# Shaping a minibinder for a GntR family regulator

Our target was a GntR family transcriptional regulator from Actinomycetes: MVRVPESQRVRDALENAVIDGRYRPGERLDPAQLEEEFGCSRTPIREALQALERSGLVQIRPKRGTYVTELSIPELAERFEVMAELEGMAARLSARRIERESLEELERALRECEKHAAADDADSYYYANASFHGIVYDSCGNEYLRQQAHALKRVLQPYRRLQLRVPDRMRRSLTEHRVIADAIAVGDAETAENAARDHVLVQVKEFSHMVRTWKQVTEPATSSK

We began with this two-helix minibinder: MNYDYLSEADRRRAERLFEQMQEVLRRLIEAKEEFGRDSEEFQELAQEFERLFLEYMAVVYGF

Structure prediction before any mutation:
């Protein structure tokens, strides 16, 4: 078995730190600090940062440094809209295609969510929630969709931590997960899709107008139409 | 309806946040015209809008 390269070890650790919120959106990543922290030279650090840039988790700014990706309001709105559709499609296909072993994994992940919600353990719930959704993506039987859903979820994950600040959010999330899992278990693709995608359709239109107005007001005049 | 999936409390919270965002946006337009985008008045309103936006999305987006 080939040993894991230092660059891959560093990449995985940094990715987890970004996803966990230990490095916040917009934070600068200091290469010298990373060399010291991981006990390795600049080459593995640079390779790891380049891989994270390809995945969208950091931005390398020439001569200015490397920063954790920070999404603008229009970028967040667009990505959440796409994420909702990817999650809906993944749940719909999973309801049609999930195999018994994967369904058992999904049900186990739901029980972990229940356990952590009952304990009022928001940090553990955050990871159990991510695992639940990952199983839905992994069970959809469409490799391209699986990859796109995981990739976009990783980019949005730091912003999802804010959702746990909403009162009773874990209980609401758990209820949503039960609807999705039950629909998948009985092969109800339409219910699975709607439960996973169920978002503000009319408010999306009004919301989109507000986001466009904000963009126009905050952008330099030379970029407006 | 857009908020049908939300509890009554969360629906009210989303509605209040959306109204607050609309008000801040109106003031942002006025601050741009009166003081310009580089003014502290404009920048403070823009930061407030960003804060409200994240709170709103945290309430309404599925988790």
């Amino acid at each position: 078995m080939v040993r894991v390269p230092e660059s891959q070890r560093v990449r995985d650790a940094l990715e987890n730190a970004v996803i966990d919120g230990r490095y916040r959106p917009g934070e600068r990543l200091d290469p010298a600090q990373l060399e010291e922290e991981f006990g390795c030279s600049r080459t593995p650090i640079r390779e790891a940062l380049q891989a994270l840039e390809r995945s969208g988790l950091v931005q390398i700014r020439p001569k200015r440094g490397t920063y954790v990706t920070e999404l603008s309001i229009p970028e967040l709105a667009e990505r959440f809209e796409v994420m909702a559709e990817l999650e809906g499609m993944a749940a719909r296909l999973s309801a049609r295609r999930i195999e018994r072993e994967s369904l058992e994994e999904l049900e186990r992940a739901l029980r972990e969510c229940e356990k952590h919600a009952a304990a009022d353990d928001a940090d553990s719930y955050y990871y159990a929630n991510a695992s639940f959704h990952g199983i839905v993506y992994d069970s959809c039987g469409n490799e391209y969709l699986r990859q796109q859903a995981h990739a976009l979820k990783r980019v949005l994950q730091p912003y999802r931590r804010l959702q746990l600040r909403v009162p009773d959010r874990m209980r609401r999330s758990l209820t949503e997960h039960r609807v999705i899992a039950d629909a998948i278990a009985v092969g109800d693709a339409e219910t699975a899709e709607n439960a996973a995608r169920d978002h503000v359709l009319v408010q999306v239109k009004e919301f989109s107008h507000m986001v466009r107005t904000w963009k126009q007001v905050t952008e330099p005049a030379t970029s407006s139409k | 309806m857009n908020y049908d999936y939300l509890s009554e409390a969360d629906r009210r919270r989303a509605e209040r946040l959306f109204e607050q965002m609309q008000e801040v946006l109106r003031r942002l337009i006025e601050a741009k015209e009166e003081f310009g985008r580089d003014s502290e008045e404009f920048q403070e309103l823009a930061q407030e809008f960003e804060r409200l936006f994240l709170e709103y999305m945290a309430v309404v987006y599925g988790f």

The site was mostly helical. One side offered a hydrophobic surface around target Ile73, Phe207, Met210, Trp214 and Val217, while the other mixed aromatic rings with polar residues such as Arg160, Gln163 and Arg172. Throughout, positions up to 63 belong to the binder, and higher numbers to the target. Every structure and outcome came from computation, and none was measured at the bench.

## 1. Positions 32 and 61

The first mutant changed lysine 32 to arginine and tyrosine 61 to leucine. Lys32, in the first helix, lay against Val217. Tyr61, in the tail, touched Phe80, Arg160 and His199, and its backbone hydrogen-bonded to Gln163 and Arg169.

In the prediction, this mutant seemed to bind more strongly than the starting design, and it became the current lead. Arg32 added hydrogen bonds to the backbone of Gln216, Val217 and Glu219, plausibly because arginine suits the exposed carbonyls at a helix end. Leu61 touched Phe80 and Val200 and added a backbone bond to Arg172. Either mutation could have helped.

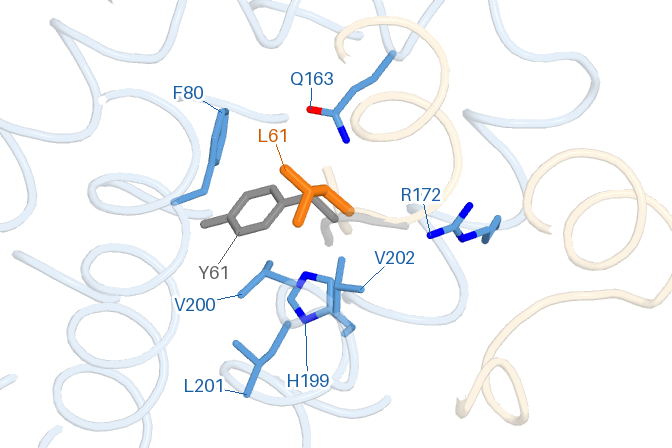
Tyrosine 61 to leucine near Phe80, Gln163 and Val200, with the old side chain gray, the new one orange and target residues blue. Only one of the repeated predictions is pictured each time, with dashes for its possible hydrogen bonds; the text goes by what most predictions agree on, which may be fewer bonds.

## 2. Positions 32 and 58

Next came arginine 32 to isoleucine and alanine 58 to leucine. Arg32 made those backbone bonds, while Ala58, in the second helix, sat against Leu162 and Gln163.

Following these mutations, the modelled complex was less stable, so the current lead stood. Ile32 still touched Val217, and Leu58 found no new partners. Losing arginine's hydrogen bonds was a likely cost, though crowding at 58 was also possible.

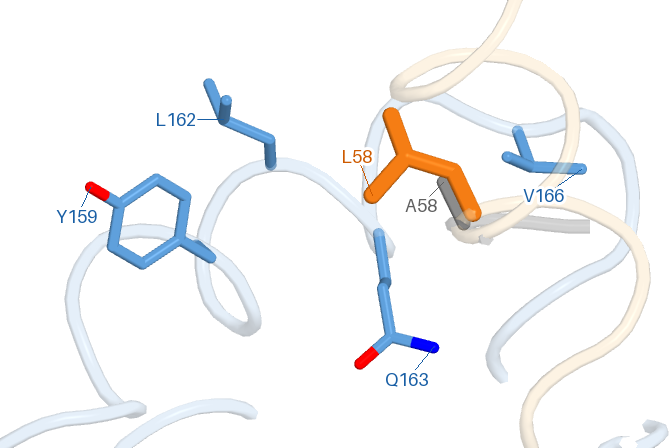
Alanine 58 to leucine, beside target Leu162 and Gln163.

## 3. Positions 29 and 42

This mutant changed isoleucine 29 to arginine and phenylalanine 42 to valine. The old residues, one on each helix, both touched Val217, and Phe42 also reached Thr218.

Introducing the pair was predicted to lower binding, and it was dropped. Arg29 contacted Thr213 and Val217, but Val42 had no lasting contact with the target. Valine was probably too short to replace the ring.

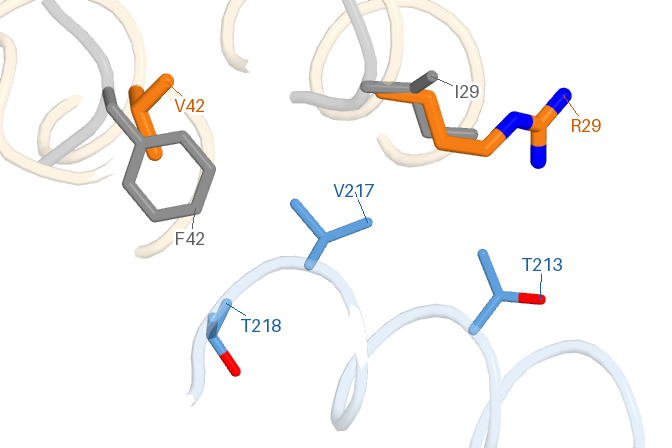
Isoleucine 29 to arginine and phenylalanine 42 to valine, with target Thr213, Val217 and Thr218.

## 4. Positions 46 and 53

Both mutations here lay in the second helix: alanine 46 to serine and phenylalanine 53 to glutamate. Ala46 faced Trp214, and Phe53 nestled among Ile73, Leu76 and Phe207.

Carrying these, the design was predicted to be a far weaker binder than the current lead. It could not be placed reliably on the target, leaving no contacts to inspect. Burying a charge among hydrophobic side chains is costly, making glutamate the likelier culprit.

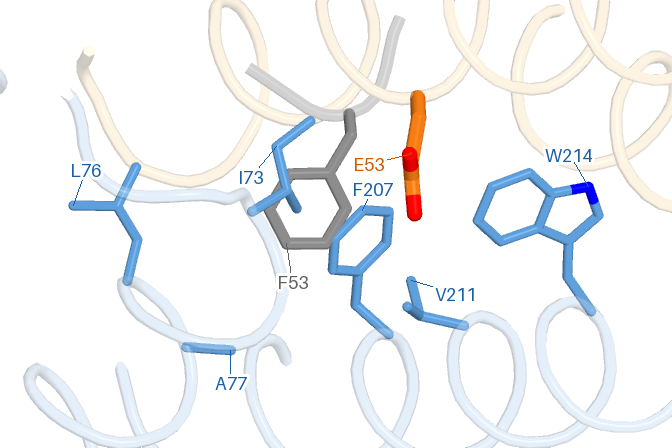
Phenylalanine 53 to glutamate, with target Ile73, Leu76 and Phe207.

## 5. Positions 18 and 56

Then came phenylalanine 18 to tryptophan and tyrosine 56 to valine. Phe18, on the first helix, touched Glu206, Phe207 and Met210, while Tyr56 met Phe207 from the second.

One would have expected this mutant to bind far more weakly than the current lead, which stayed. Both new residues kept their partners, although the tail lost Gly62's bond to Gln163 and Phe63's contact with Tyr126. The contacts hardly explained so large a fall; perhaps valine covered Phe207 poorly or weakened its helix.

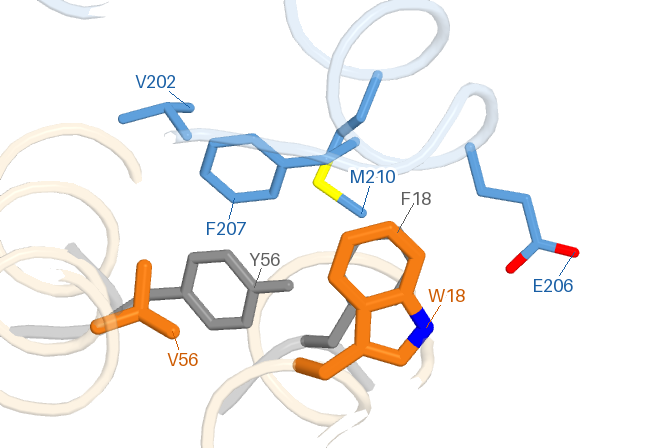
Phenylalanine 18 to tryptophan and tyrosine 56 to valine, around target Glu206, Phe207 and Met210.

## 6. Positions 5 and 53

This mutant changed tyrosine 5 to histidine and phenylalanine 53 to histidine. Tyr5, in the opening loop, only grazed Arg172 and His199, whereas Phe53 rested on Ile73, Leu76 and Phe207.

It seemed, computationally, to bind far less strongly than the current lead. His5 made no persistent contact, and His53 kept the same neighbours. A smaller, more polar ring probably suited that oily patch poorly, even while touching it.

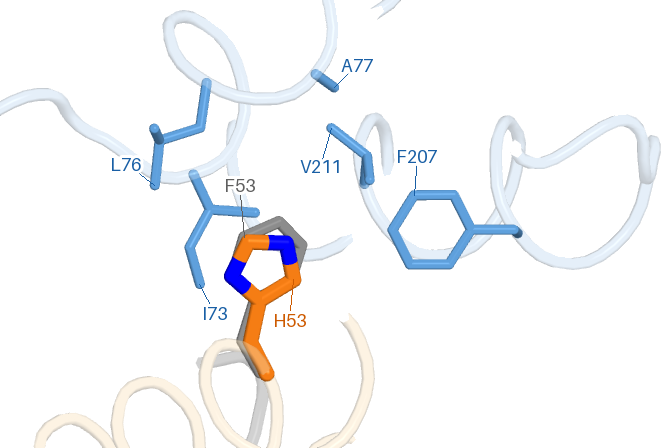
Phenylalanine 53 to histidine, among target Ile73, Leu76 and Phe207.

## 7. Positions 18 and 62

Phenylalanine 18 to tryptophan returned, now with glycine 62 to aspartate. Phe18 lay on Glu206, Phe207 and Met210, and Gly62's backbone bonded to Arg160, Gln163 and His199.

Following these mutations, the computed complex was more stable, and this became the current lead. Trp18 kept the same partners. Asp62 made backbone bonds to Arg160, Gln163 and Asp198, and binder Tyr3 and Val60 gained contact with Leu201. A resettled tail may have outweighed the repulsion between Asp62 and nearby Glu176 and Asp198. Since tryptophan was tolerated here, valine 56 looked the likelier problem in the fifth mutant.

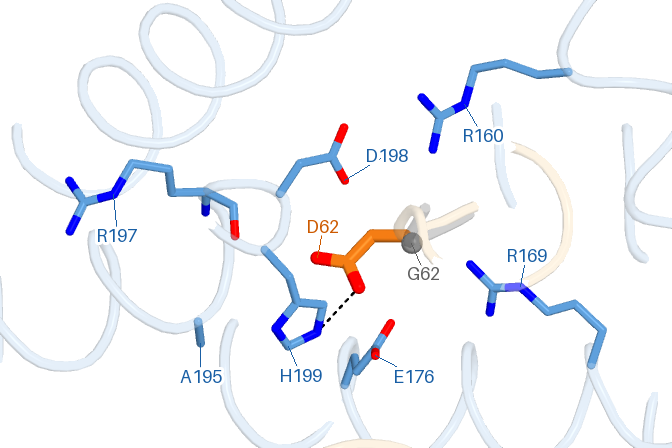
Glycine 62 to aspartate, near target Arg160, Glu176 and Asp198.

## 8. Positions 25 and 37

Next were leucine 25 to methionine and arginine 37 to leucine. Leu25, in the first helix, touched Met210, Thr213 and Trp214. Arg37, in the loop between the helices, lay along Thr218, Glu219 and Pro220.

Introducing them raised predicted binding, and both were carried forward. Met25 kept leucine's partners, Leu37 touched Thr218 and Pro220, and binder Gln22 regained Met210, though Arg32 lost its bond to Gln216 and Ile29 left Val217. The contacts gave no clear explanation, but flexible methionine or nonpolar leucine may have fitted more comfortably.

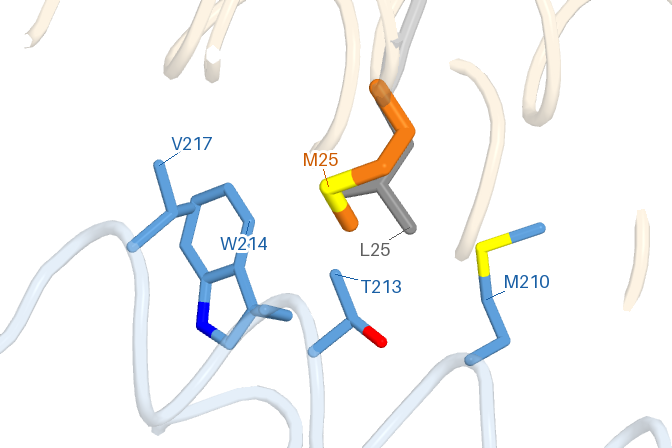
Leucine 25 to methionine, facing target Met210, Thr213 and Trp214.

## 9. Positions 50 and 59

In the second helix, this mutant changed glutamate 50 to valine and valine 59 to tyrosine. Glu50 touched Trp214, while Val59 touched Val166 and bonded through its backbone to Arg172.

Carrying both, the modelled design was probably a weaker binder than the current lead. Val50 added Ile73 and Tyr59 kept Val166, but positions 59 and 61 both lost their backbone bonds to Arg172. The bulky ring may have displaced the helix end.

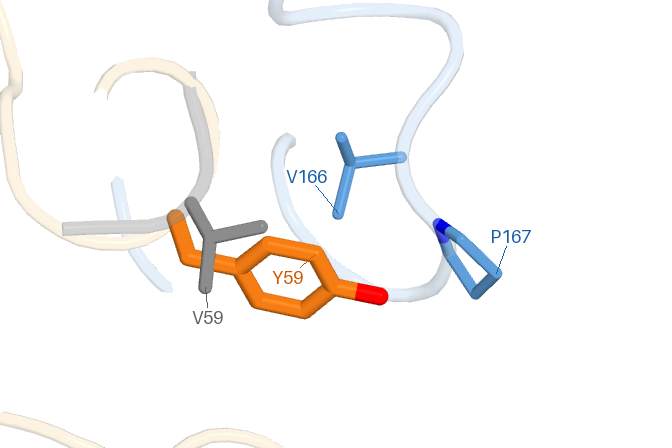
Valine 59 to tyrosine, beside target Val166 and Pro167.

## 10. Positions 58 and 59

Then came alanine 58 to glutamate and valine 59 to isoleucine. Ala58 met Leu162 and Gln163, and Val59 met Val166 and Arg172.

One would have expected this mutant to bind much more weakly than the current lead. Glu58 lost Gln163, and Ile59 lost Val166, although its backbone bonded to Arg169 and Arg172. Every enlargement at these positions had now accompanied a setback, suggesting limited room, though none was tested alone.

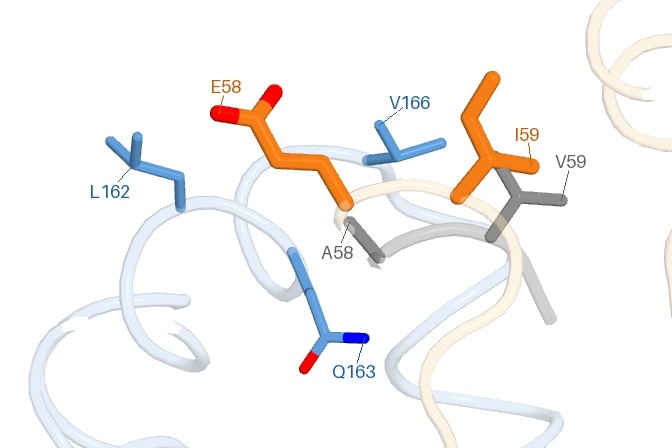
Alanine 58 to glutamate and valine 59 to isoleucine, with target Leu162, Gln163 and Val166.

## 11. Positions 6 and 42

This mutant changed leucine 6 to valine and phenylalanine 42 to methionine. Leu6, in the opening loop, leaned on Arg172, and Phe42 covered Val217 and Thr218.

In the prediction, it seemed to bind much less strongly than the current lead. Val6 only brushed Arg172, Met42 lost Thr218, and binder Met1 left Val204 and Phe207. Looser packing at both ends apparently outweighed gains that included a salt bridge from Asp62 to Arg160.

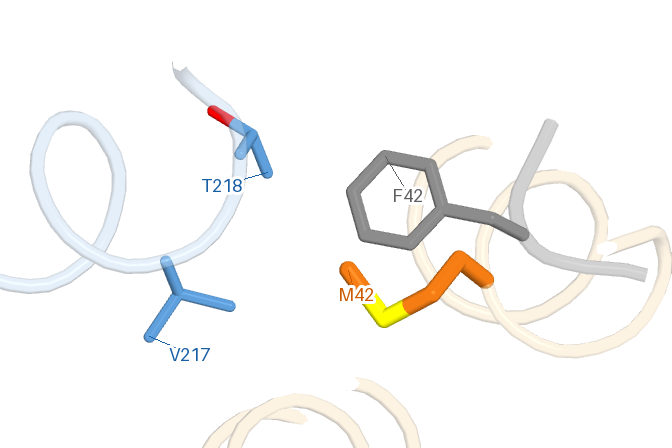
Phenylalanine 42 to methionine, near target Val217 and Thr218.

## 12. Positions 56 and 63

Next were tyrosine 56 to phenylalanine and phenylalanine 63 to histidine. Tyr56 touched Phe207. The terminal Phe63 sat among Tyr125, Tyr126, Asn129, Gln163, Leu164 and Ser173, its backbone bonded to His133.

Following these mutations, the predicted complex was far less stable, and neither was kept. Phe56 shifted to Leu201, while His63 traded the whole pocket for Phe80 and Arg160. Losing that aromatic anchor probably mattered, though the missing hydroxyl at 56 could also have contributed.

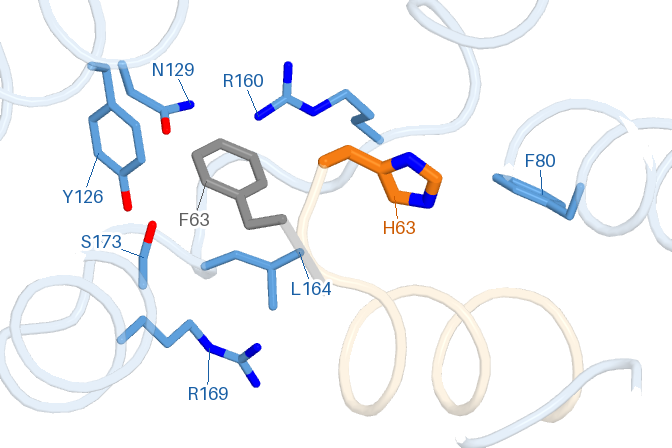
Phenylalanine 63 to histidine, with target Phe80, Tyr126, Arg160 and Leu164.

## 13. Positions 32 and 49

Here the mutations were arginine 32 to asparagine and phenylalanine 49 to arginine. Arg32 bonded to the backbone of Val217 and Glu219, and Phe49, midway along the second helix, pressed against Ile73, Met210 and Trp214.

Introducing them was predicted to lower binding sharply, and the current lead stood. No trustworthy bound arrangement emerged. Arg49 presumably brought charge into the hydrophobic centre, and asparagine may have lacked the reach for Arg32's bonds.

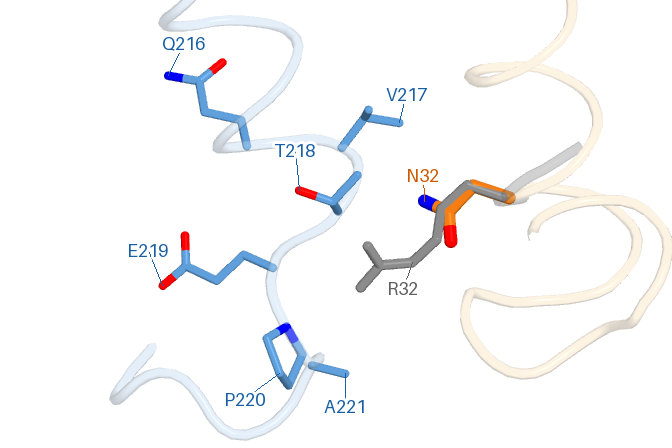
Arginine 32 to asparagine, overlaid on the earlier design's pose near target Gln216, Val217 and Glu219.

## 14. Positions 13 and 46

This mutant changed arginine 13 to isoleucine and alanine 46 to asparagine. Arg13, early in the first helix, touched Pro167, and Ala46 faced Trp214.

Carrying these, the design was probably a weaker binder than the current lead, as modelled. Ile13 lost its hold on the target. Asn46 hydrogen-bonded to Trp214, but binder Leu28 and Glu50 both lost contact with that ring. The new bond apparently did not repay the lost packing.

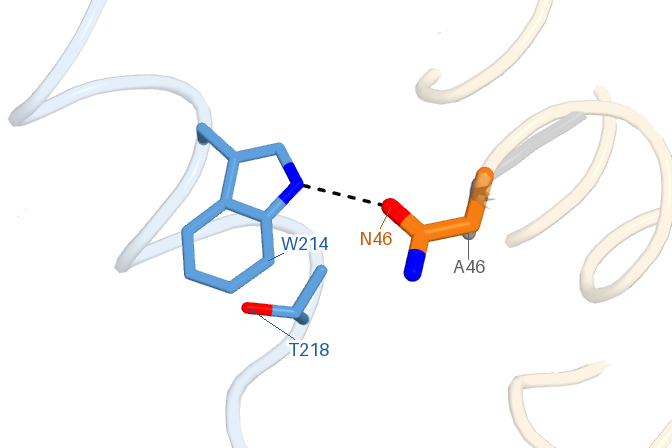
Alanine 46 to asparagine, beside target Trp214 and Thr218.

## 15. Positions 5 and 53

Then came tyrosine 5 to glutamate and phenylalanine 53 to leucine. Tyr5 now rested on His199, and Phe53 remained among Ile73, Leu76 and Phe207.

One would have expected this mutant to bind far more weakly than the current lead, and its placement on the target was uncertain. Alongside the glutamate and histidine results at 53, this hinted that the patch needed a large nonpolar ring, although the new charge at 5 might have shared the blame.

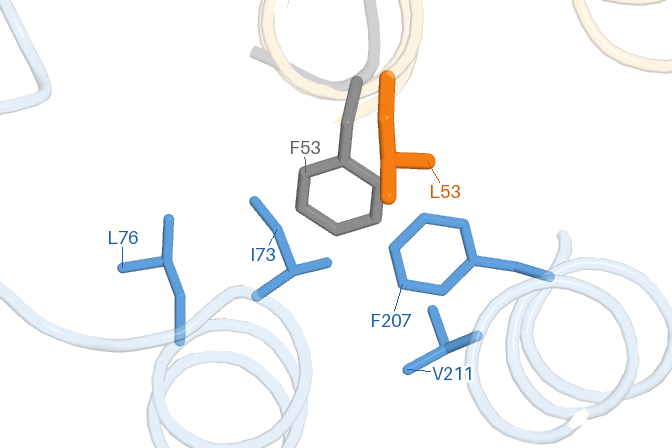
Phenylalanine 53 to leucine, with target Ile73, Leu76 and Phe207.

## What the target favored

The best design overall was the eighth mutant, predicted to bind far better than the start: MNYDYLSEADRRRAERLWEQMQEVMRRLIEAREEFGLDSEEFQELAQEFERLFLEYMAVVLDF

It carried Trp18, Met25, Arg32, Leu37, Leu61 and Asp62.

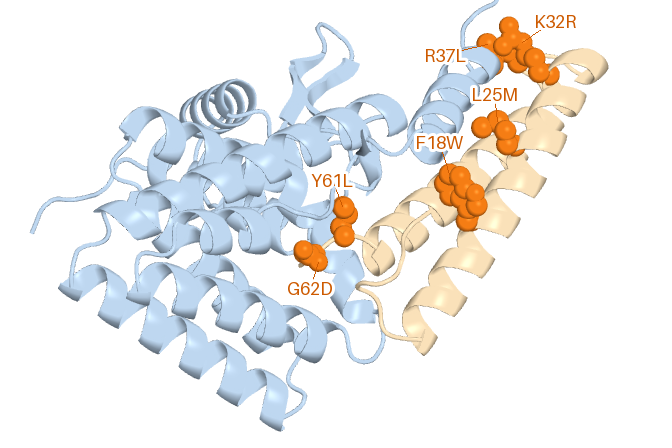
The final complex, with the target pale blue, the binder pale orange and side chains that differ from the start as orange spheres.

Because mutations came in pairs, lessons about single positions remained inferences. The predictions favored a hydrophobic face, with Trp18, Met25, Phe49, Phe53 and Tyr56 covering the target surface around Ile73, Phe207, Met210 and Trp214. At one end, they favored Phe42's ring against Val217 and Thr218, with a long hydrogen-bond donor, Arg32, reaching the target backbone. At the other, they favored Phe63 in its pocket and a tail whose backbone bonded to Arg160, Gln163, Arg169 and Arg172.

They also favored keeping Ala46, Ala58 and Val59 compact and nonpolar. The changes to avoid, by these predictions, were charge at 49 or 53, extra bulk at 58 or 59, and smaller or more polar replacements for the rings at 42, 53, 56 and 63.